The target was a phosphoribosyltransferase family protein from Actinomycetes.

Target sequence: MIRDSVLNEIAESMPITFPEGHHDLWRIYSDGNRLRRLIEILVAPFRSDVDIIVGGEARGFLLGGMAALHLGIPFVPVRKPGTFLPGSKLTCMSDPDWEQKQTLFSIQKHAIQPNQRALIVDDWYTTGSQAKALQQLIQRAGGSCVGVAVIVEEGDDMLGQRIGPLHALLRWQDSSGEFSVSPFNRLHFTLA

Starting binder: GKQGILDMVPELVAQGVPILSAWLMVENAAEHYAVENQFSNAQVNELFDDVADAFQALADEKEAAGDLELAAEIRRVRAENGDRKD

Structure prediction before any mutation:
Amino acid sequence: MIRDSVLNEIAESMPITFPEGHHDLWRIYSDGNRLRRLIEILVAPFRSDVDIIVGGEARGFLLGGMAALHLGIPFVPVRKPGTFLPGSKLTCMSDPDWEQKQTLFSIQKHAIQPNQRALIVDDWYTTGSQAKALQQLIQRAGGSCVGVAVIVEEGDDMLGQRIGPLHALLRWQDSSGEFSVSPFNRLHFTLA
Amino acid sequence: GKQGILDMVPELVAQGVPILSAWLMVENAAEHYAVENQFSNAQVNELFDDVADAFQALADEKEAAGDLELAAEIRRVRAENGDRKD
């Protein structure tokens, strides 16, 4: 049950598509006011404790870039294979995800300065394999990961405790076919 | 295979591909190969060390053949783009 009107509007902007059964995550961007409010609540728990935003290709670039702009801080794009990334870089292979797929993540070596506090931003969080790889890249660059902010988390995920606080606005469960407010939502978790 | 990726180094340079372009093409092929074969991080590090070594070996070969300008360019590109160490 989603009582917050902003969260309900965000959930309604991610319809499940058929026959594949995947969510259309591109409609989030079609309303500027919704997008502004989304970015605000996505980063609010971290706003005073973060120096840089780290986001992965491709949707994490959109959300991460907007989050960085909103906070007035730098954005560090994390690349996947298939694009040219010049210069020296740090690279990390992810653990297998729910489909037993891995990917190789890279950042330019100088993109993160020592002791910078980084927030990882993405749209969807499942096993946490991507977030773990990004946390490792941040740590190898000398920074620290203050958390992970995502729109949706899916299923039980122990990795959130290992990579710092998970802030997730919504939970998706295949069994119910509905969104709910995530138990990892740091905006609405103040009262039992 | 891995050797096929490393063989791209002399092949692309012999075809006249600019050195930075050759570096990036080999790097991209290596990245896809690592993902396709589910490499560990240790295997990824070894692969990219081997790529860098292949470029260095080509530079040494060109230097020995008297092509000092090409050798210097290969070494410069390797130094500017090949460091993946912490």

The 86-residue minibinder laid helix 2 against target Pro81, Phe84, Met93 and Leu104. Helix 3 also reached target Met93, while the end of helix 4 and the tail ran along target Gly87 to Thr91, reaching Lys109 and Arg140.

All structures and binding changes were computed, not measured at the bench. Each mutant was built on and compared with the template, the best binder so far.

## Mutant 1: His32Glu + Phe48Met

Binder His32 (helix 2) rested on target Pro81, and Phe48 (helix 3) grazed target Leu104. Predicted affinity increased, and both edits entered the template. Glu32 only brushed target Pro81 and Gly82, and Met48 made no lasting contact. Binder Leu24 gained packing on target Pro86, so shedding two rings may have let helix 2 settle differently.

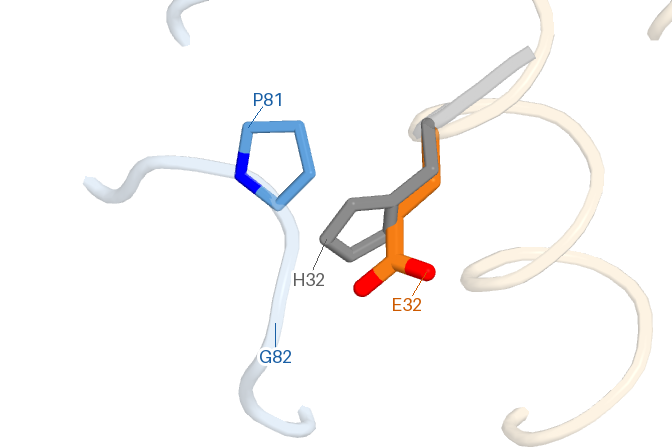
His32Glu beside target Pro81 and Gly82, with the old side chain gray, the new orange and target residues blue. Here and below, any dashes link polar atoms that lie close in one sampled model; some don't hold up in repeat predictions, and the text doesn't count them.

## Mutant 2: Val35Arg + Phe39Tyr

Binder Val35 (helix 2) packed against target Met93 and Leu104; loop residue Phe39 skimmed target Met93 and Gln102. The modelled interaction got much weaker. Arg35 lay against target Pro81 instead, and Tyr39 still skimmed Met93. A long, charged side chain probably suited valine's hydrophobic patch poorly, though Tyr39 may have contributed.

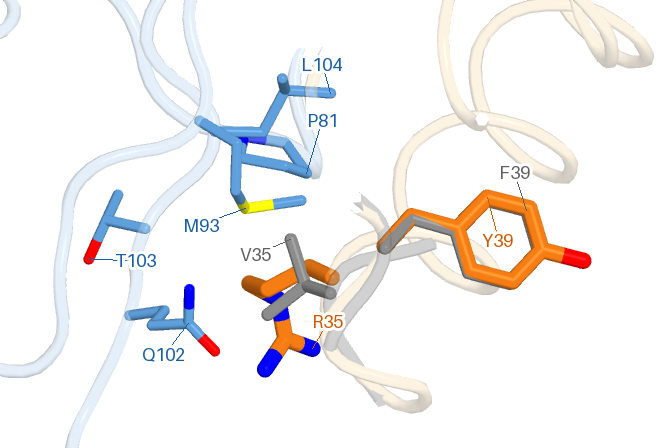
Val35Arg + Phe39Tyr near target Pro81, Met93 and Leu104.

## Mutant 3: Ala34Tyr + Arg84Thr

Binder Ala34 (helix 2) lightly touched target Met93, and Arg84 (tail) hydrogen-bonded to target Thr91. The pair was predicted to impair binding severely. No reliable pose emerged, leaving crowding by tyrosine and threonine's shorter reach as guesses.

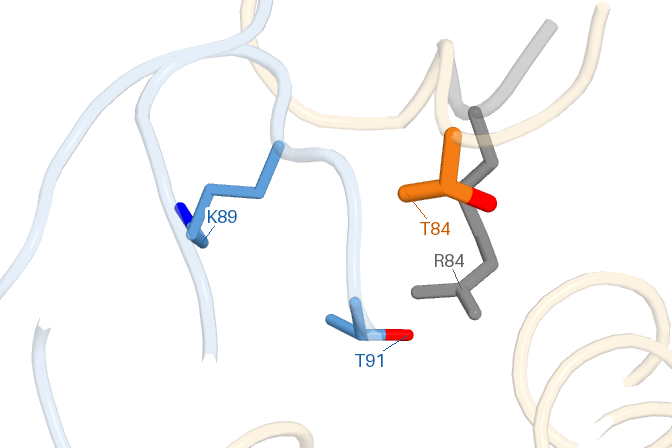
Arg84Thr with target Lys89 and Thr91.

## Mutant 4: Asp83Pro

In the binder's tail, Asp83 made a salt bridge with target Lys109 and a backbone hydrogen bond to target Ser88. Predicted affinity decreased. Pro83 held no contact, and binder Arg84 left target Thr91 to sit near the like-charged Lys109. Losing the negative charge and stiffening the backbone likely rearranged the tail.

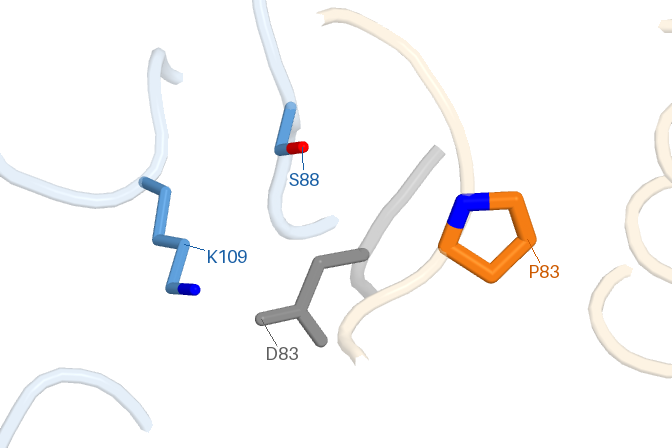
Asp83Pro with target Ser88 and Lys109.

## Mutant 5: Gln38Leu + Arg84Thr

Binder Gln38, in the loop after helix 2, brushed target Gln100 and Gln102, while Arg84 bonded to target Thr91. Predicted affinity fell sharply. Leu38 packed on target Gln102, but Thr84 made only glancing contacts. The lost hydrogen bond was a plausible cause, though not isolated.

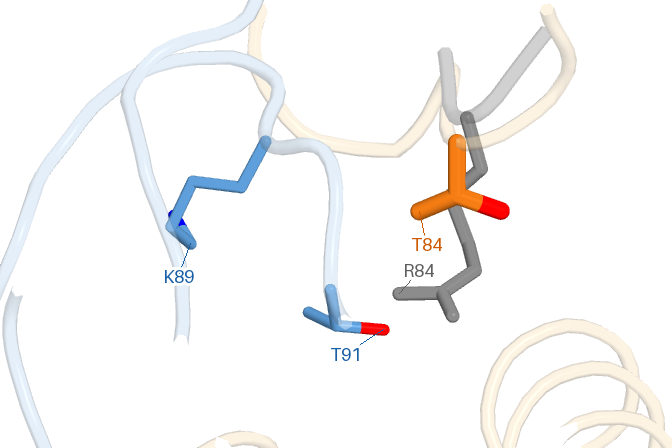
Arg84Thr beside target Lys89 and Thr91.

## Mutant 6: Leu24Glu + Asn81Leu

Binder Leu24 (helix 2) covered target Phe84 and Pro86, and Asn81 (helix 4) hydrogen-bonded to the backbone of target Gly87. The modelled interaction weakened greatly. Glu24 bonded to Gly87 but left Pro86; Leu81 packed on Gly87 without asparagine's bond. Charge on a hydrophobic surface and grease against polar backbone could both have been costly.

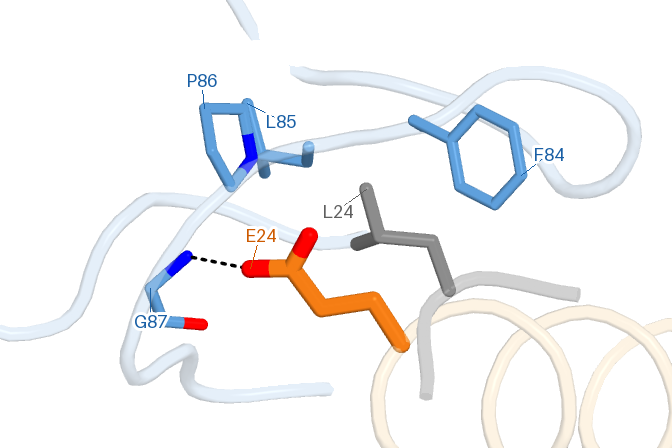
Leu24Glu against target Phe84 to Gly87.

## Mutant 7: Glu32Leu + Asp83Tyr

Binder Glu32 grazed target Pro81 and Gly82, and Asp83 paired with target Lys109. These edits were predicted to impair binding. Leu32 packed on target Pro81, and Tyr83 lay on target Lys89 and Thr91, taking over the Thr91 hydrogen bond from binder Arg84. As with proline, losing the salt bridge probably unsettled the tail.

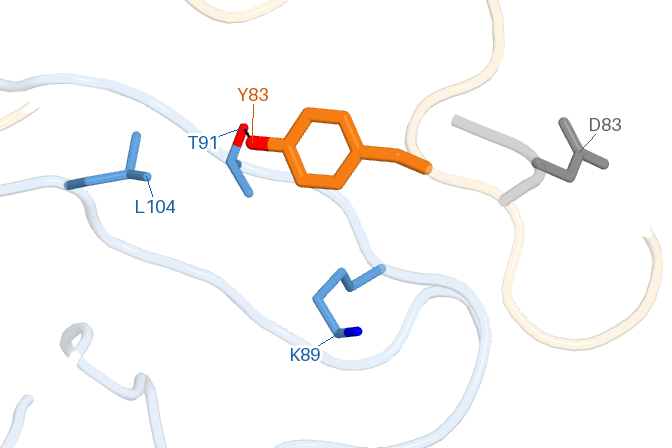
Asp83Tyr near target Lys89, Thr91 and Leu104, with the old binder laid onto the new pose.

## Mutant 8: Glu80Tyr + Arg84Lys

Binder Glu80 (helix 4) made backbone hydrogen bonds with target Ser88, and Arg84 bonded to target Thr91. Predicted affinity dropped steeply. The binder could not be placed with confidence, so the cause stayed unclear, but keeping a positive charge at position 84 did not preserve the pose.

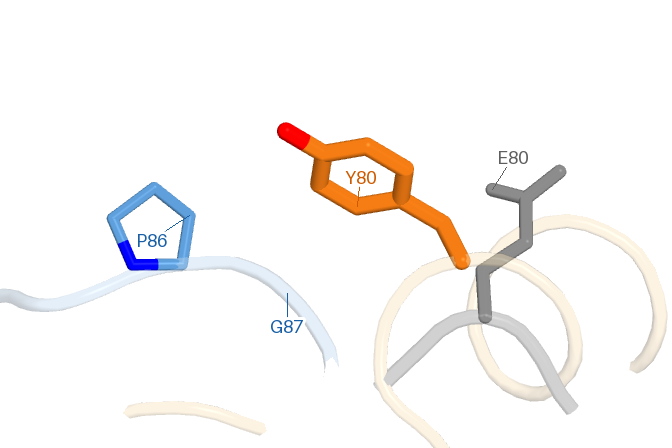
Glu80Tyr near target Pro86 and Gly87.

## Mutant 9: Asn28Tyr + Lys85Leu

Binder Asn28 (helix 2) hydrogen-bonded to the backbone of target Gly82, and the backbone of Lys85 (tail) bonded to target Lys109. The modelled interaction became far weaker. Tyr28 touched Gly82 without bonding, Leu85 packed on target Leu90 and Lys109, and binder Asp86 lost target Arg140. The added packing apparently could not replace the polar contacts.

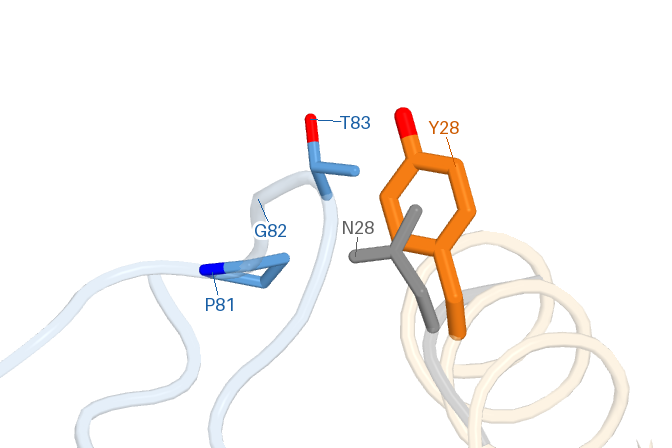
Asn28Tyr with target Pro81, Gly82 and Thr83.

## Mutant 10: Ala34Leu

Binder Ala34 sat just within reach of target Met93. Leucine was predicted to impair binding heavily. It only skimmed target Met93 and Leu104, while binder Val35 lost its packing on Met93. Extra bulk here likely disturbed the seating of helix 2, which would also fit the earlier tyrosine.

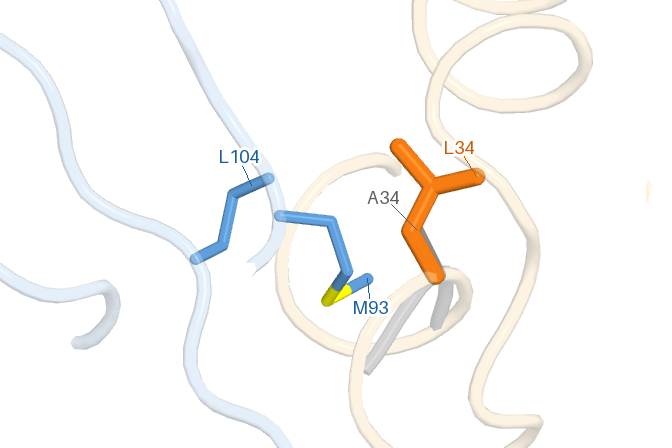
Ala34Leu beside target Met93 and Leu104.

## Mutant 11: Glu31Gln + Asp86Asn

Binder Glu31 (helix 2) packed on target Pro81 and Leu104, and the terminal Asp86 formed a salt bridge with target Arg140. Predicted affinity was essentially unchanged, and the template stayed. Gln31 kept the packing, while Asn86 touched target Lys109 and bonded to the Arg140 backbone. Neither charge seemed essential.

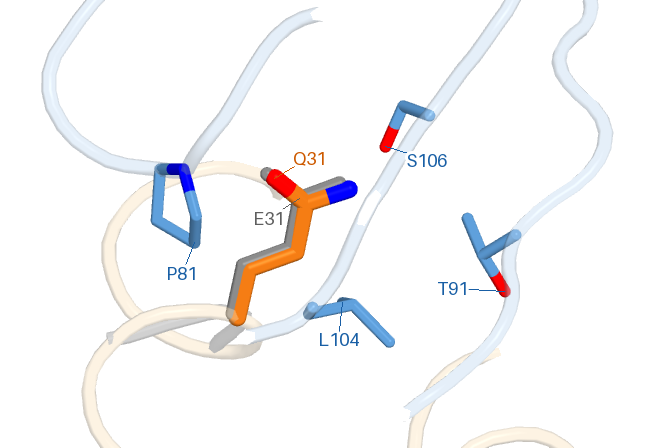
Glu31Gln among target Pro81, Thr91, Leu104 and Ser106.

## Mutant 12: Met25Val + Arg84Tyr

Binder Met25 (helix 2) leaned on target Phe84, and Arg84 bonded to target Thr91. The modelled interaction got weaker. The shorter Val25 hardly reached Phe84, and Tyr84 packed on target Lys89 and Thr91 without a hydrogen bond. Either loss could have been responsible.

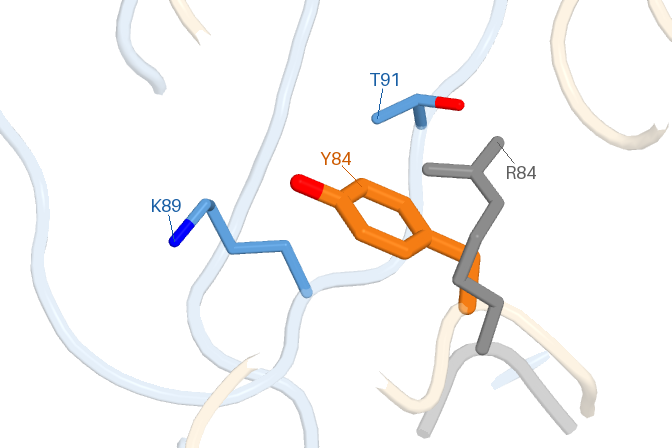
Arg84Tyr with target Lys89 and Thr91.

## Mutant 13: Asn45Glu

Binder Asn45 (helix 3) had no stable contact with the target. Glutamate was predicted to improve binding and was carried forward. Glu45 formed a salt bridge with target Arg140, and the backbone of binder Arg84 also bonded to that arginine. Added length and negative charge likely brought a nearby cation into play.

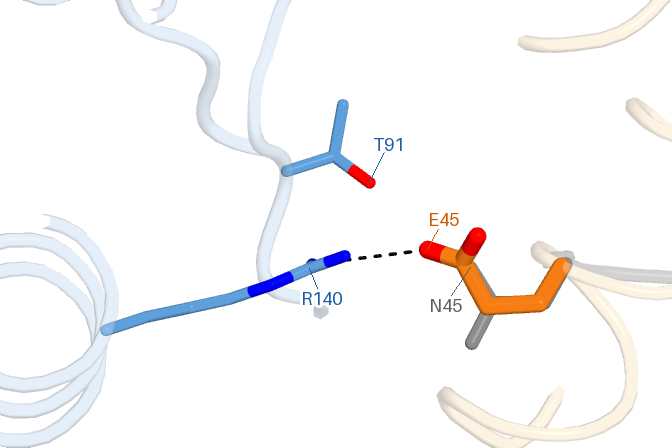
Asn45Glu with target Thr91 and Arg140.

## Mutant 14: Val17Glu + Ala52Leu

Neither binder Val17, in the loop before helix 2, nor Ala52 (helix 3) steadily touched the target. Predicted affinity rose, and both edits joined the template. The new side chains made no lasting target contact either, so the interface did not explain the gain; an effect on the binder's own fold was possible.

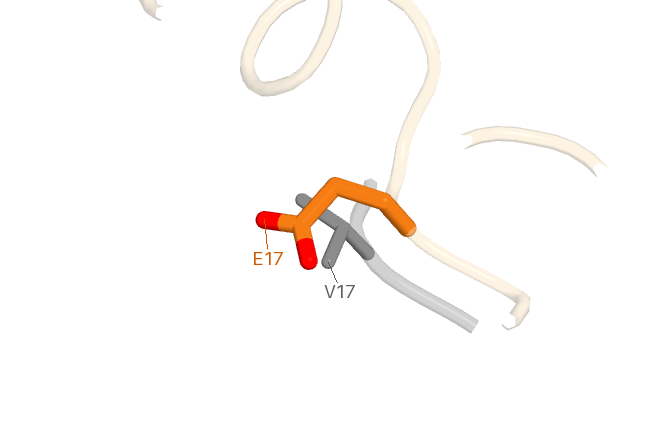
Val17Glu, with no target residue close enough to draw.

## Mutant 15: Ala79Pro

Binder Ala79 (helix 4) glanced off target Ser88. The modelled interaction weakened drastically, and no trustworthy pose remained. Proline cannot donate a helical hydrogen bond and may have distorted the segment that presented binder Glu80 and Asn81.

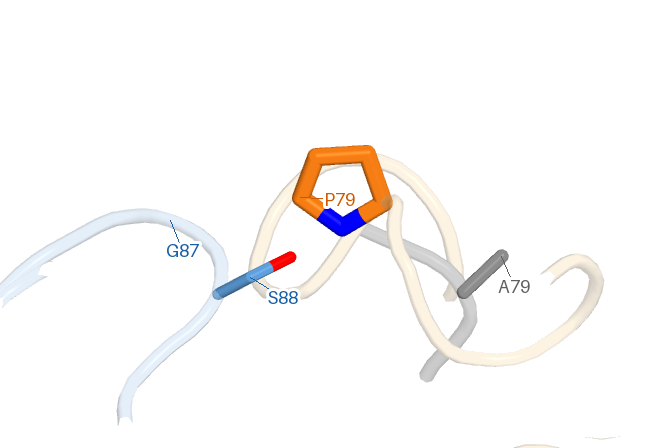
Ala79Pro near target Gly87 and Ser88.

## Mutant 16: Glu27Pro

Binder Glu27 (helix 2) formed a salt bridge with target Lys89. Predicted affinity decreased markedly. Pro27 made no steady contact, and although binder Glu31 picked up the salt bridge, Leu24 lost target Pro86 and Asn28 lost its bond to target Gly82. This suggested a deformed helix beyond the missing charge.

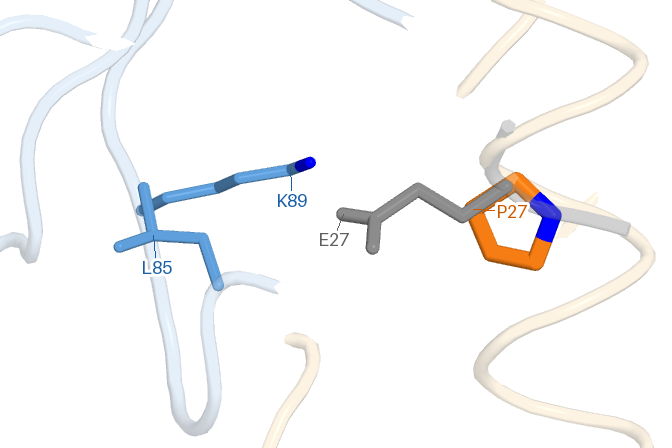
Glu27Pro with target Leu85 and Lys89.

## Mutant 17: Asn41Leu

Binder Asn41 (helix 3) packed on target Cys92 and hydrogen-bonded to the backbone of target Met93. The edit was predicted to impair binding severely, leaving no dependable pose. Leucine is similar in size but has no side-chain amide, so the bond to this strand was probably an anchor.

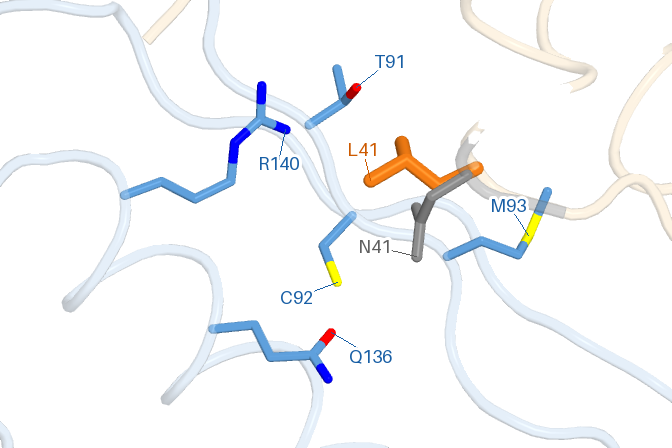
Asn41Leu near target Thr91, Cys92, Met93, Gln136 and Arg140.

## Mutant 18: Leu24Tyr

Binder Leu24 lay across target Phe84 and Pro86. The modelled interaction stayed about the same, and the template was kept. Tyr24 covered both residues, suggesting that this surface accepted a ring about as readily as an aliphatic side chain.

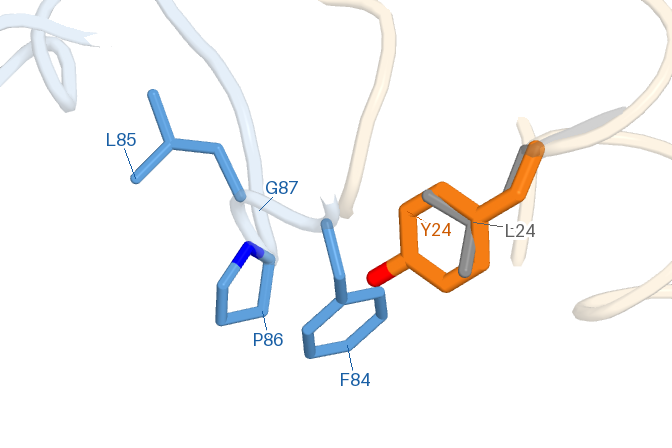
Leu24Tyr against target Phe84 to Gly87.

## Final design

Mutant 14 was the best overall, carrying Val17Glu + His32Glu + Asn45Glu + Phe48Met + Ala52Leu. Its predicted affinity was far above that of the start, and its interface was modelled confidently.

Final binder: GKQGILDMVPELVAQGEPILSAWLMVENAAEEYAVENQFSNAQVEELMDDVLDAFQALADEKEAAGDLELAAEIRRVRAENGDRKD

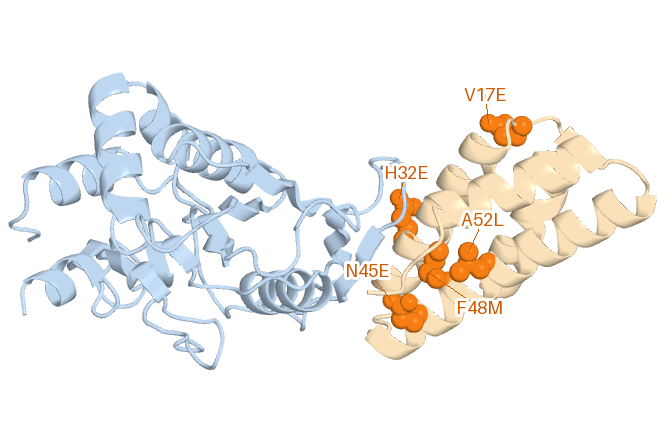
The final complex, target pale blue and binder pale orange, with side chains that differ from the start as orange spheres.

On helix 2, the predictions favored leucine or tyrosine at binder position 24 over target Phe84 and Pro86, a small residue at 34, and valine at 35 against target Met93 and Leu104. They also favored amides facing exposed target backbone, most clearly binder Asn41 at Met93, and more tentatively Asn28 at Gly82 and Asn81 at Gly87.

For the target's basic residues, the models favored acidic partners: binder Glu27 for Lys89, Asp83 for Lys109 and Glu45 near Arg140, although that last bridge was not among the final model's main contacts. Binder Arg84 at target Thr91 seemed worth keeping, but was never changed alone. Neutral amides were tolerated at binder positions 31 and 86. The predictions disfavored proline at 27, 79 or 83, bulk at 34 and, less certainly, charge at 24 or 35.